The target was a bacterial protein containing a DUF433 domain. Its binding site lay across several helices and their adjoining loops, mixing aromatic and aliphatic side chains with charged ones.

Target sequence: MKTSVKSVRINDATARDIEQLRRGRRATFSSLASELIAEAAKMRRCPGVVFADGPSGRRARIEGTGIEVWEVIASYLALGKDEKRLKKAYAWLSDRQLLAALGYYRAYPKEMEDLVDANRDMDENIVRERLPFVRRSPR

The binder was a nanobody, starting from this sequence: QVQLVESGGGLVQAGGSLRLSCAASGFTNRILLMAWYRQAPGKEREWVAAILIATGSTKYADSVKGRFTISRDNAKNTVYLQMNSLKPEDTAVYYCYVLGSGEYWGQGTQVTVSA

Residues are numbered sequentially along each chain, not by an antibody scheme. All structures and binding changes described here were predicted by computation, and none was observed experimentally.

In trial 1, the swap Leu33→Phe in the binder's CDR1 scored far below the starting design. Leucine had rested against target Tyr90 and Trp92, whereas the phenylalanine variant could not be placed reliably on the target. Aromatic neighbours can suit another ring, but this spot may have lacked room for one.

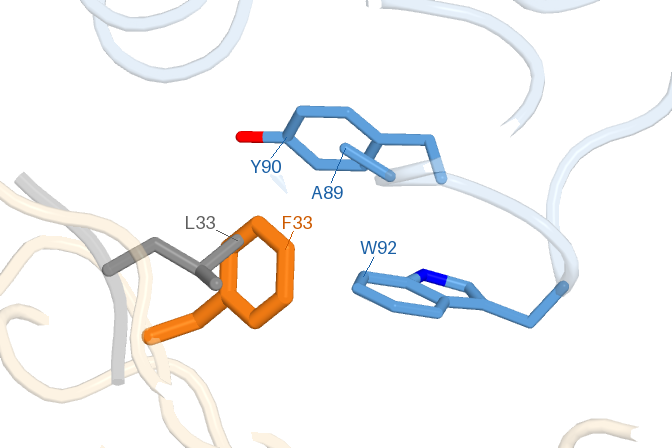
Leu33→Phe beside target Ala89, Tyr90 and Trp92, with the old side chain in gray, the new one in orange and target residues in blue. Only one of the repeated predictions is pictured each time, with dashes for its possible hydrogen bonds; the description keeps to bonds found in a majority of the models.

Trial 2 combined Arg30→Ser with Ala54→Leu and was disfavored by the calculation. Arginine had hydrogen-bonded to the backbone of target Asn119 and lain along Arg120 and Met122, while serine met target Asp123 instead. Leucine touched target Trp70 as alanine had, but neighbouring binder Thr55 lost its hydrogen bond and packing with target Glu71. The extra bulk may have nudged CDR2 away, though neither swap was tested alone.

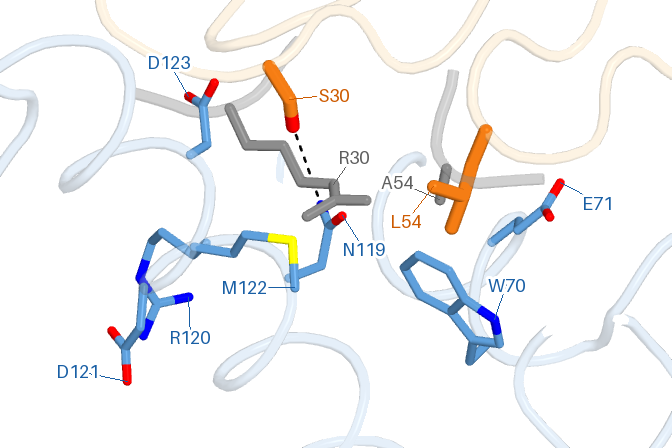
Arg30→Ser and Ala54→Leu, with target Trp70, Glu71 and Asn119 through Asp123.

Tyr97→Ser, in trial 3, was expected to hurt greatly. This CDR3 tyrosine had leaned on target Ala89, and without it no dependable binding arrangement emerged. Serine was probably too small to replace the ring, either against the target or within the nanobody.

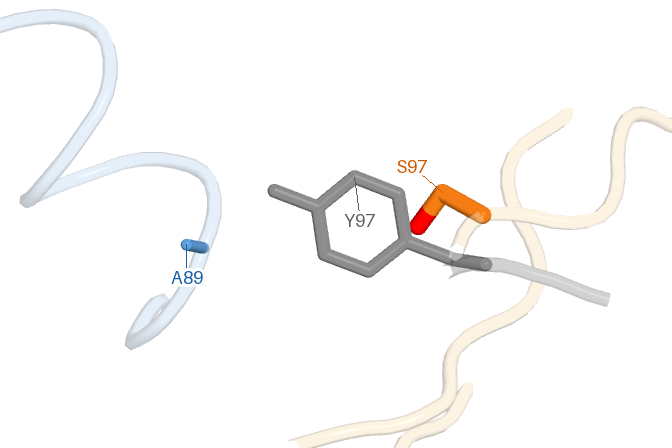
Tyr97→Ser next to target Ala89.

Trial 4 paired Arg30→Gln with Ala54→Gly and scored above the starting design, so the variant became the working design. Glutamine lay against target Asp123, leaving the stretch from Asn119 to Met122 that arginine had occupied. Glycine gave up alanine's contact with target Trp70, but its backbone and that of binder Thr55 both gained hydrogen bonds to target Glu71. Removing the methyl group plausibly let CDR2 settle around the glutamate, whose carboxylate is a good partner for backbone amides, although the two swaps shared the credit.

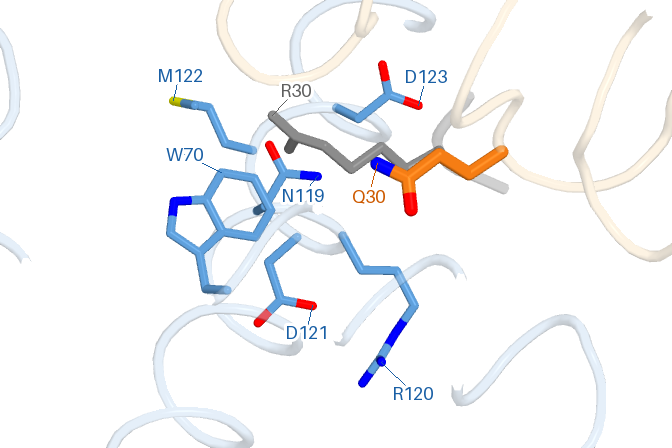
Arg30→Gln, with target Trp70 and Asn119 through Asp123.

With Gly100→Ser, trial 5 was superior by the score, and the swap was carried forward. Both residues only grazed target Ala78, so local contacts did not explain the gain. Elsewhere, binder Thr55 reached target Trp70, binder Leu33 moved from target Ala89 to Trp92, and the backbone of binder Ala75 bonded to target Arg130. Framework contacts with target Lys88 and Ala91 were lost. Serine may have stiffened CDR3 and subtly altered how the nanobody sat.

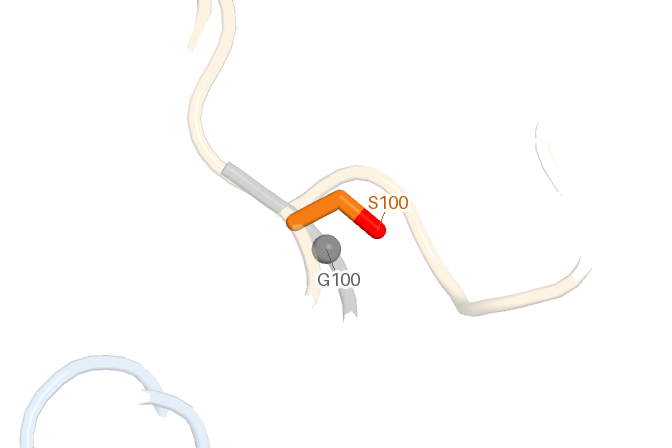
Gly100→Ser, with no target residue near enough to be drawn.

Trial 6 made the reversal Gln30→Arg, which scored far below the working design. Arginine left target Asp123 for Asn119 and formed a backbone-to-backbone hydrogen bond with target Arg120. The nanobody shifted, costing binder Leu52 its contact with target Glu71 and binder Thr55 a hydrogen bond to the same residue. This single swap showed that position 30 mattered in its own right, perhaps because accommodating arginine disturbed CDR2.

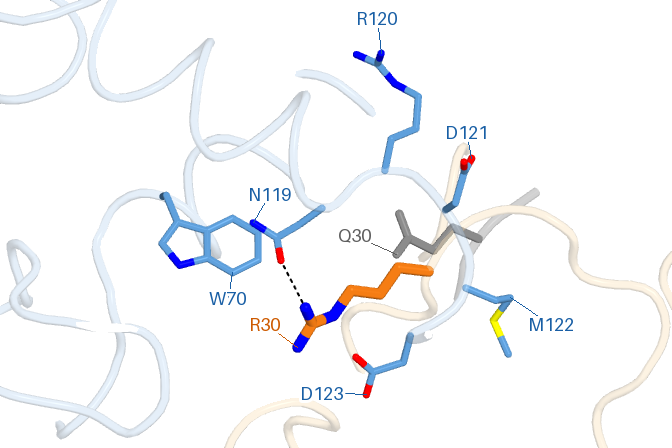
Gln30→Arg, with target Trp70 and Asn119 through Asp123.

Leu52→Asn and Glu103→Asp, together in trial 7, were strongly disfavored by the calculation. Leucine had nestled among target Ile67, Glu71 and Tyr90, while the glutamate had only skimmed target Lys88 and Ala89. The variant's placement was too uncertain to interpret. Putting a polar amide into a largely hydrophobic patch seemed the likelier cause, but was not isolated.

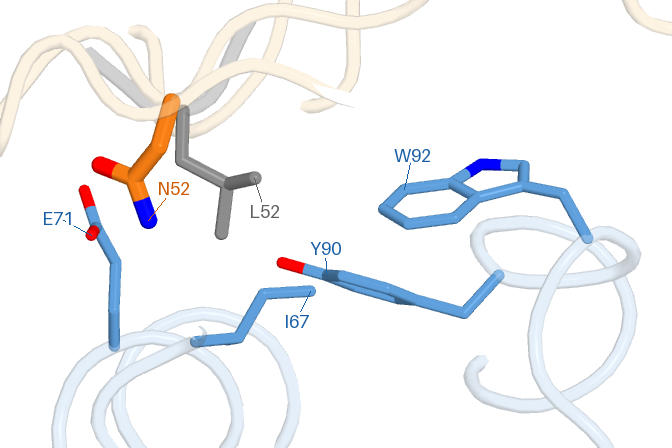
Leu52→Asn, laid onto the earlier design's pose, among target Ile67, Glu71, Tyr90 and Trp92.

In trial 8, Gly54→Ala with Thr55→Ser was expected to give a much weaker binder. Alanine regained contact with target Trp70 but lost glycine's backbone hydrogen bond to target Glu71. Serine kept threonine's hydrogen bonds, yet not its packing against target Glu68, Trp70 and Glu71. The framework bond to target Arg130 also disappeared. In effect a methyl group had moved one residue along, suggesting that this turn was very sensitive to shape.

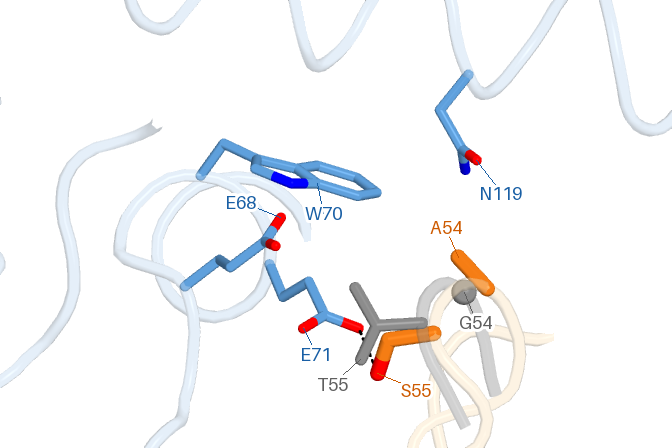
Gly54→Ala and Thr55→Ser, with target Glu68, Trp70, Glu71 and Asn119.

Trial 9 introduced Leu33→Gln and Ser57→Val; the calculation favored the pair, and both entered the working design. Glutamine traded leucine's packing against target Tyr90 and Trp92 for a hydrogen bond to the backbone of target Ala89. Valine, like serine, brushed target Gly66 and also came near Ile67, while binder Leu52 picked up target Trp92. A slim, flexible amide may have satisfied a backbone carbonyl while Leu52 covered the aromatic surface, though valine's share remained unknown.

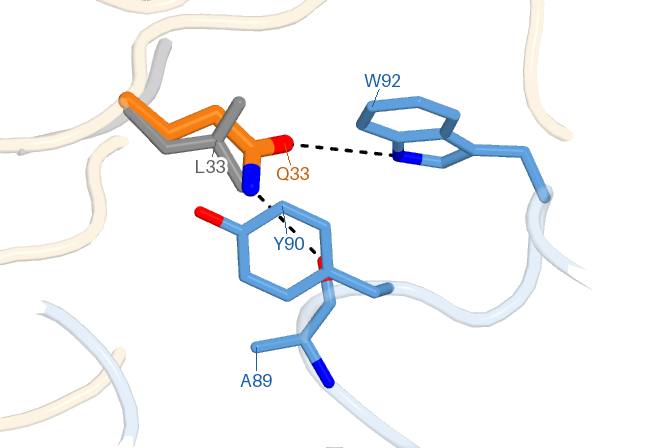
Leu33→Gln beside target Ala89, Tyr90 and Trp92.

Val57→Gln and Tyr97→Trp made trial 10 far inferior by the score. Glutamine hydrogen-bonded to the backbone of target Thr65 and Gly66, and tryptophan pressed more fully on target Ala89 than tyrosine had. However, the nanobody moved: binder Gln30 left target Asp123, and binder Leu52 and Gly54 lost their hold on target Glu71. The new contacts apparently came at the expense of more valuable ones.

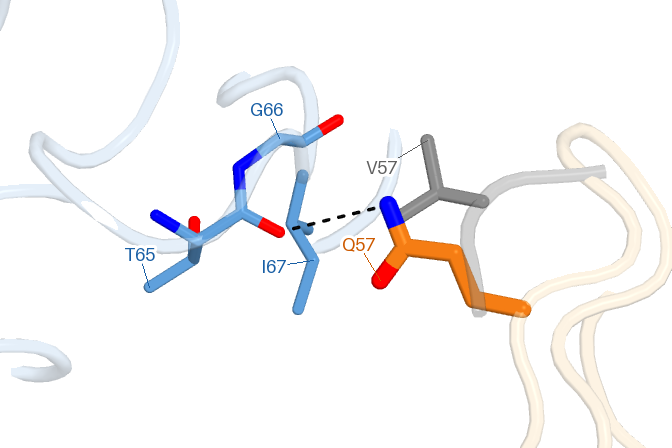
Val57→Gln near target Thr65, Gly66 and Ile67.

Trial 11, Ser100→Asn plus Ser101→Arg, scored about level with the working design, which was kept. Asparagine remained at the fringe of target Ala78, and arginine added only a glancing approach to target Leu79 beyond serine's faint contacts with Ala78 and Arg85. Both positions seemed peripheral enough to accept these larger polar side chains.

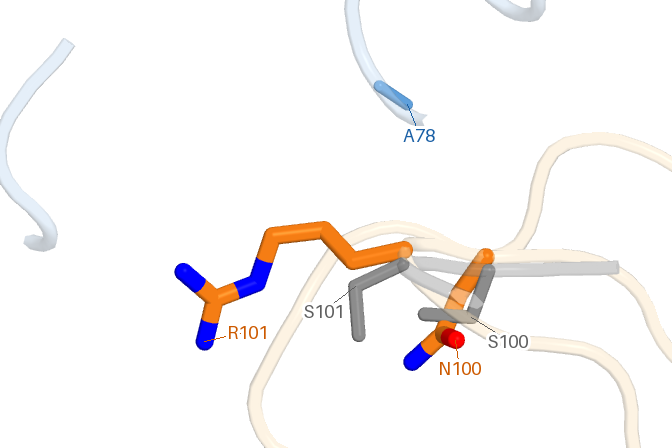
Ser100→Asn and Ser101→Arg near target Ala78.

In trial 12, Ser101→Glu with Glu103→Pro was expected to hurt badly. The new glutamate made only light contact with target Ala78 and Leu79, and proline lost the old glutamate's tenuous contacts with target Arg85, Lys88 and Ala89. Such small differences did not account for the drop. Proline, which restricts the backbone and lacks an amide hydrogen, may have distorted CDR3, or the relocated negative charge may have been unwelcome.

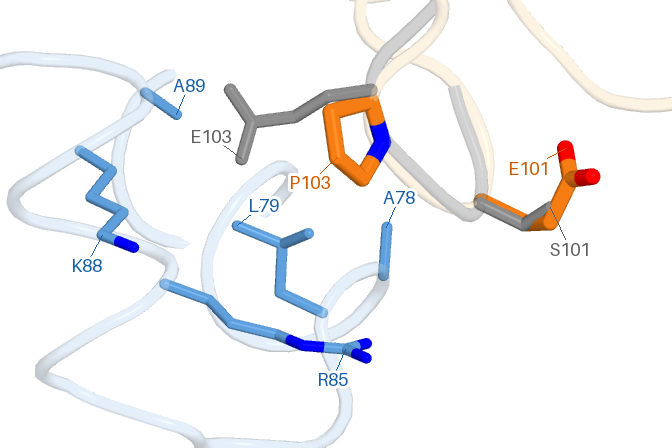
Ser101→Glu and Glu103→Pro, with target Ala78, Leu79, Arg85, Lys88 and Ala89.

Trial 13 joined Leu52→Met to Tyr97→Trp and scored below the working design. Methionine retained leucine's contacts with target Glu71, Tyr90 and Trp92 but missed Ile67. Tryptophan again sat against target Ala89, and the backbone of binder Ser101 gained a hydrogen bond to target Arg85. Branched leucine may have filled the patch better, although the tryptophan could equally have been responsible.

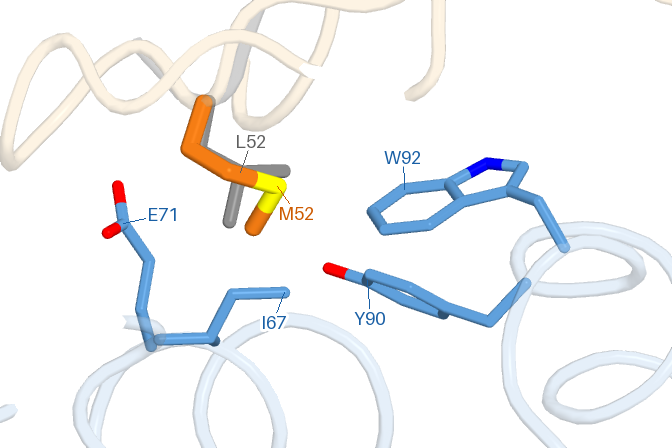
Leu52→Met among target Ile67, Glu71, Tyr90 and Trp92.

For Lys59→Pro and Leu99→Phe, in trial 14, the expectation was a far weaker binder. Lysine had stretched across target Thr65, Ile67 and Trp92 and hydrogen-bonded to the Thr65 backbone; proline reached only Trp92. Phenylalanine kept leucine's partners, target Leu79 and Ala89, but binder Leu32 parted from target Ala74 and binder Leu52 from target Tyr90. Lost reach at one position and added bulk at the other were both plausible causes.

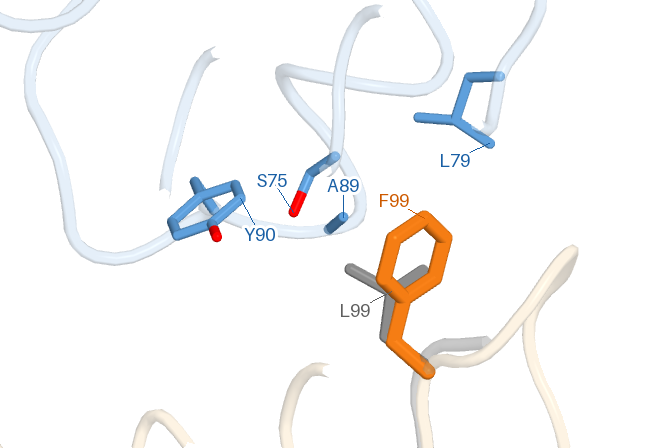
Leu99→Phe, with target Ser75, Leu79, Ala89 and Tyr90.

Trial 15 brought Thr55→Asn and Lys59→Arg, a pair heavily disfavored by the calculation. Asparagine hydrogen-bonded to target Glu71 and the backbone of Gly66, but threonine's packing vanished, as did the backbone bonds from binder positions 54 and 55 to the glutamate. Arginine kept only target Trp92 among lysine's partners. Preserving polarity and charge was apparently not enough where side-chain shape also counted.

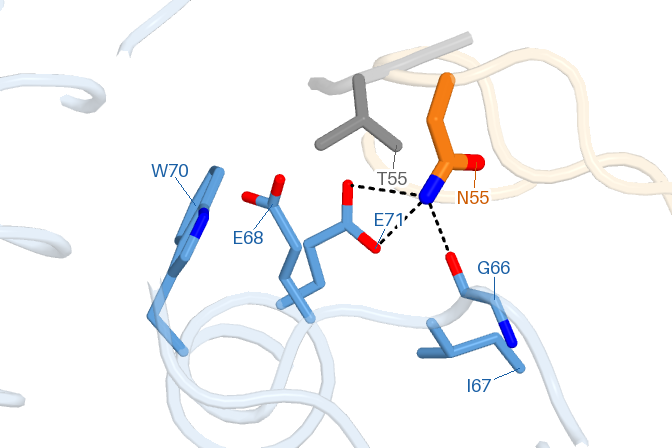
Thr55→Asn, with target Gly66, Ile67, Glu68, Trp70 and Glu71.

Leu52→Lys, in trial 16, scored far below the working design. Leucine had bridged target Ile67, Glu71, Tyr90 and Trp92, and with lysine no trustworthy complex was predicted. Despite the nearby glutamate, burying a charge among those nonpolar side chains probably cost more than any salt bridge could repay.

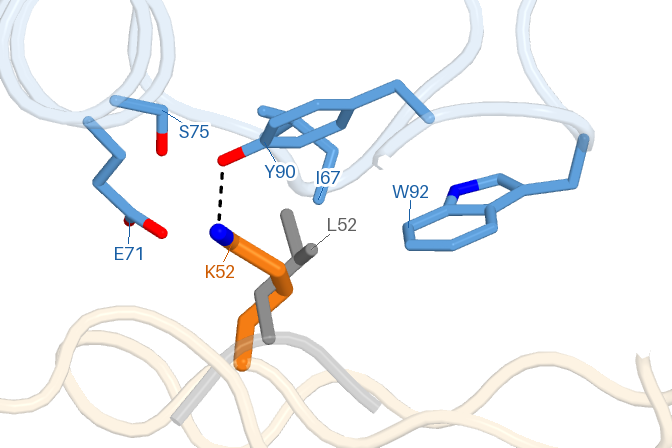
Leu52→Lys among target Ile67, Glu71, Ser75, Tyr90 and Trp92.

The best design overall came from trial 9 and carried Arg30→Gln, Leu33→Gln, Ala54→Gly, Ser57→Val and Gly100→Ser. It scored far above the starting design, and its interface was predicted with confidence.

Final sequence: QVQLVESGGGLVQAGGSLRLSCAASGFTNQILQMAWYRQAPGKEREWVAAILIGTGVTKYADSVKGRFTISRDNAKNTVYLQMNSLKPEDTAVYYCYVLSSGEYWGQGTQVTVSA

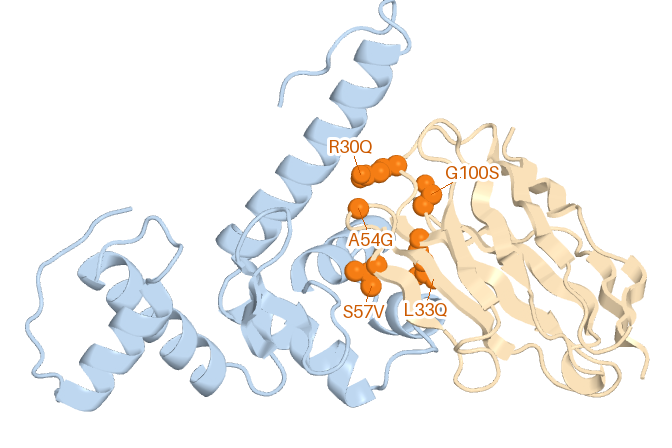
The whole final complex, with the target in pale blue, the binder in pale orange and the side chains that differ from the start as orange spheres.

Taken together, the predictions favored a binder anchored through CDR2. Binder Leu52 covered the patch formed by target Ile67, Tyr90 and Trp92, while binder Gly54 and Thr55 held target Glu71 with hydrogen bonds, and binder Lys59 reached across the patch to the backbone of target Thr65. Around that core, the preferred design had glutamine at 30 against target Asp123, glutamine at 33 bonded to the backbone of target Ala89, and leucine at 99 against target Leu79 and Ala89. Serine at 100 was favored over glycine despite little direct contact, and tyrosine at 97 and valine at 57 lay at the margin.

Among single swaps in the binder, the predictions argued against arginine at 30, phenylalanine at 33, lysine at 52 and serine at 97. Paired swaps cautioned, less definitely, against other replacements for Leu52, a side chain at 54, substitutes for Thr55 or Lys59, tryptophan at 97 and proline at 103. Extra contacts elsewhere were never favored when they came with a looser modelled grip on target Glu71.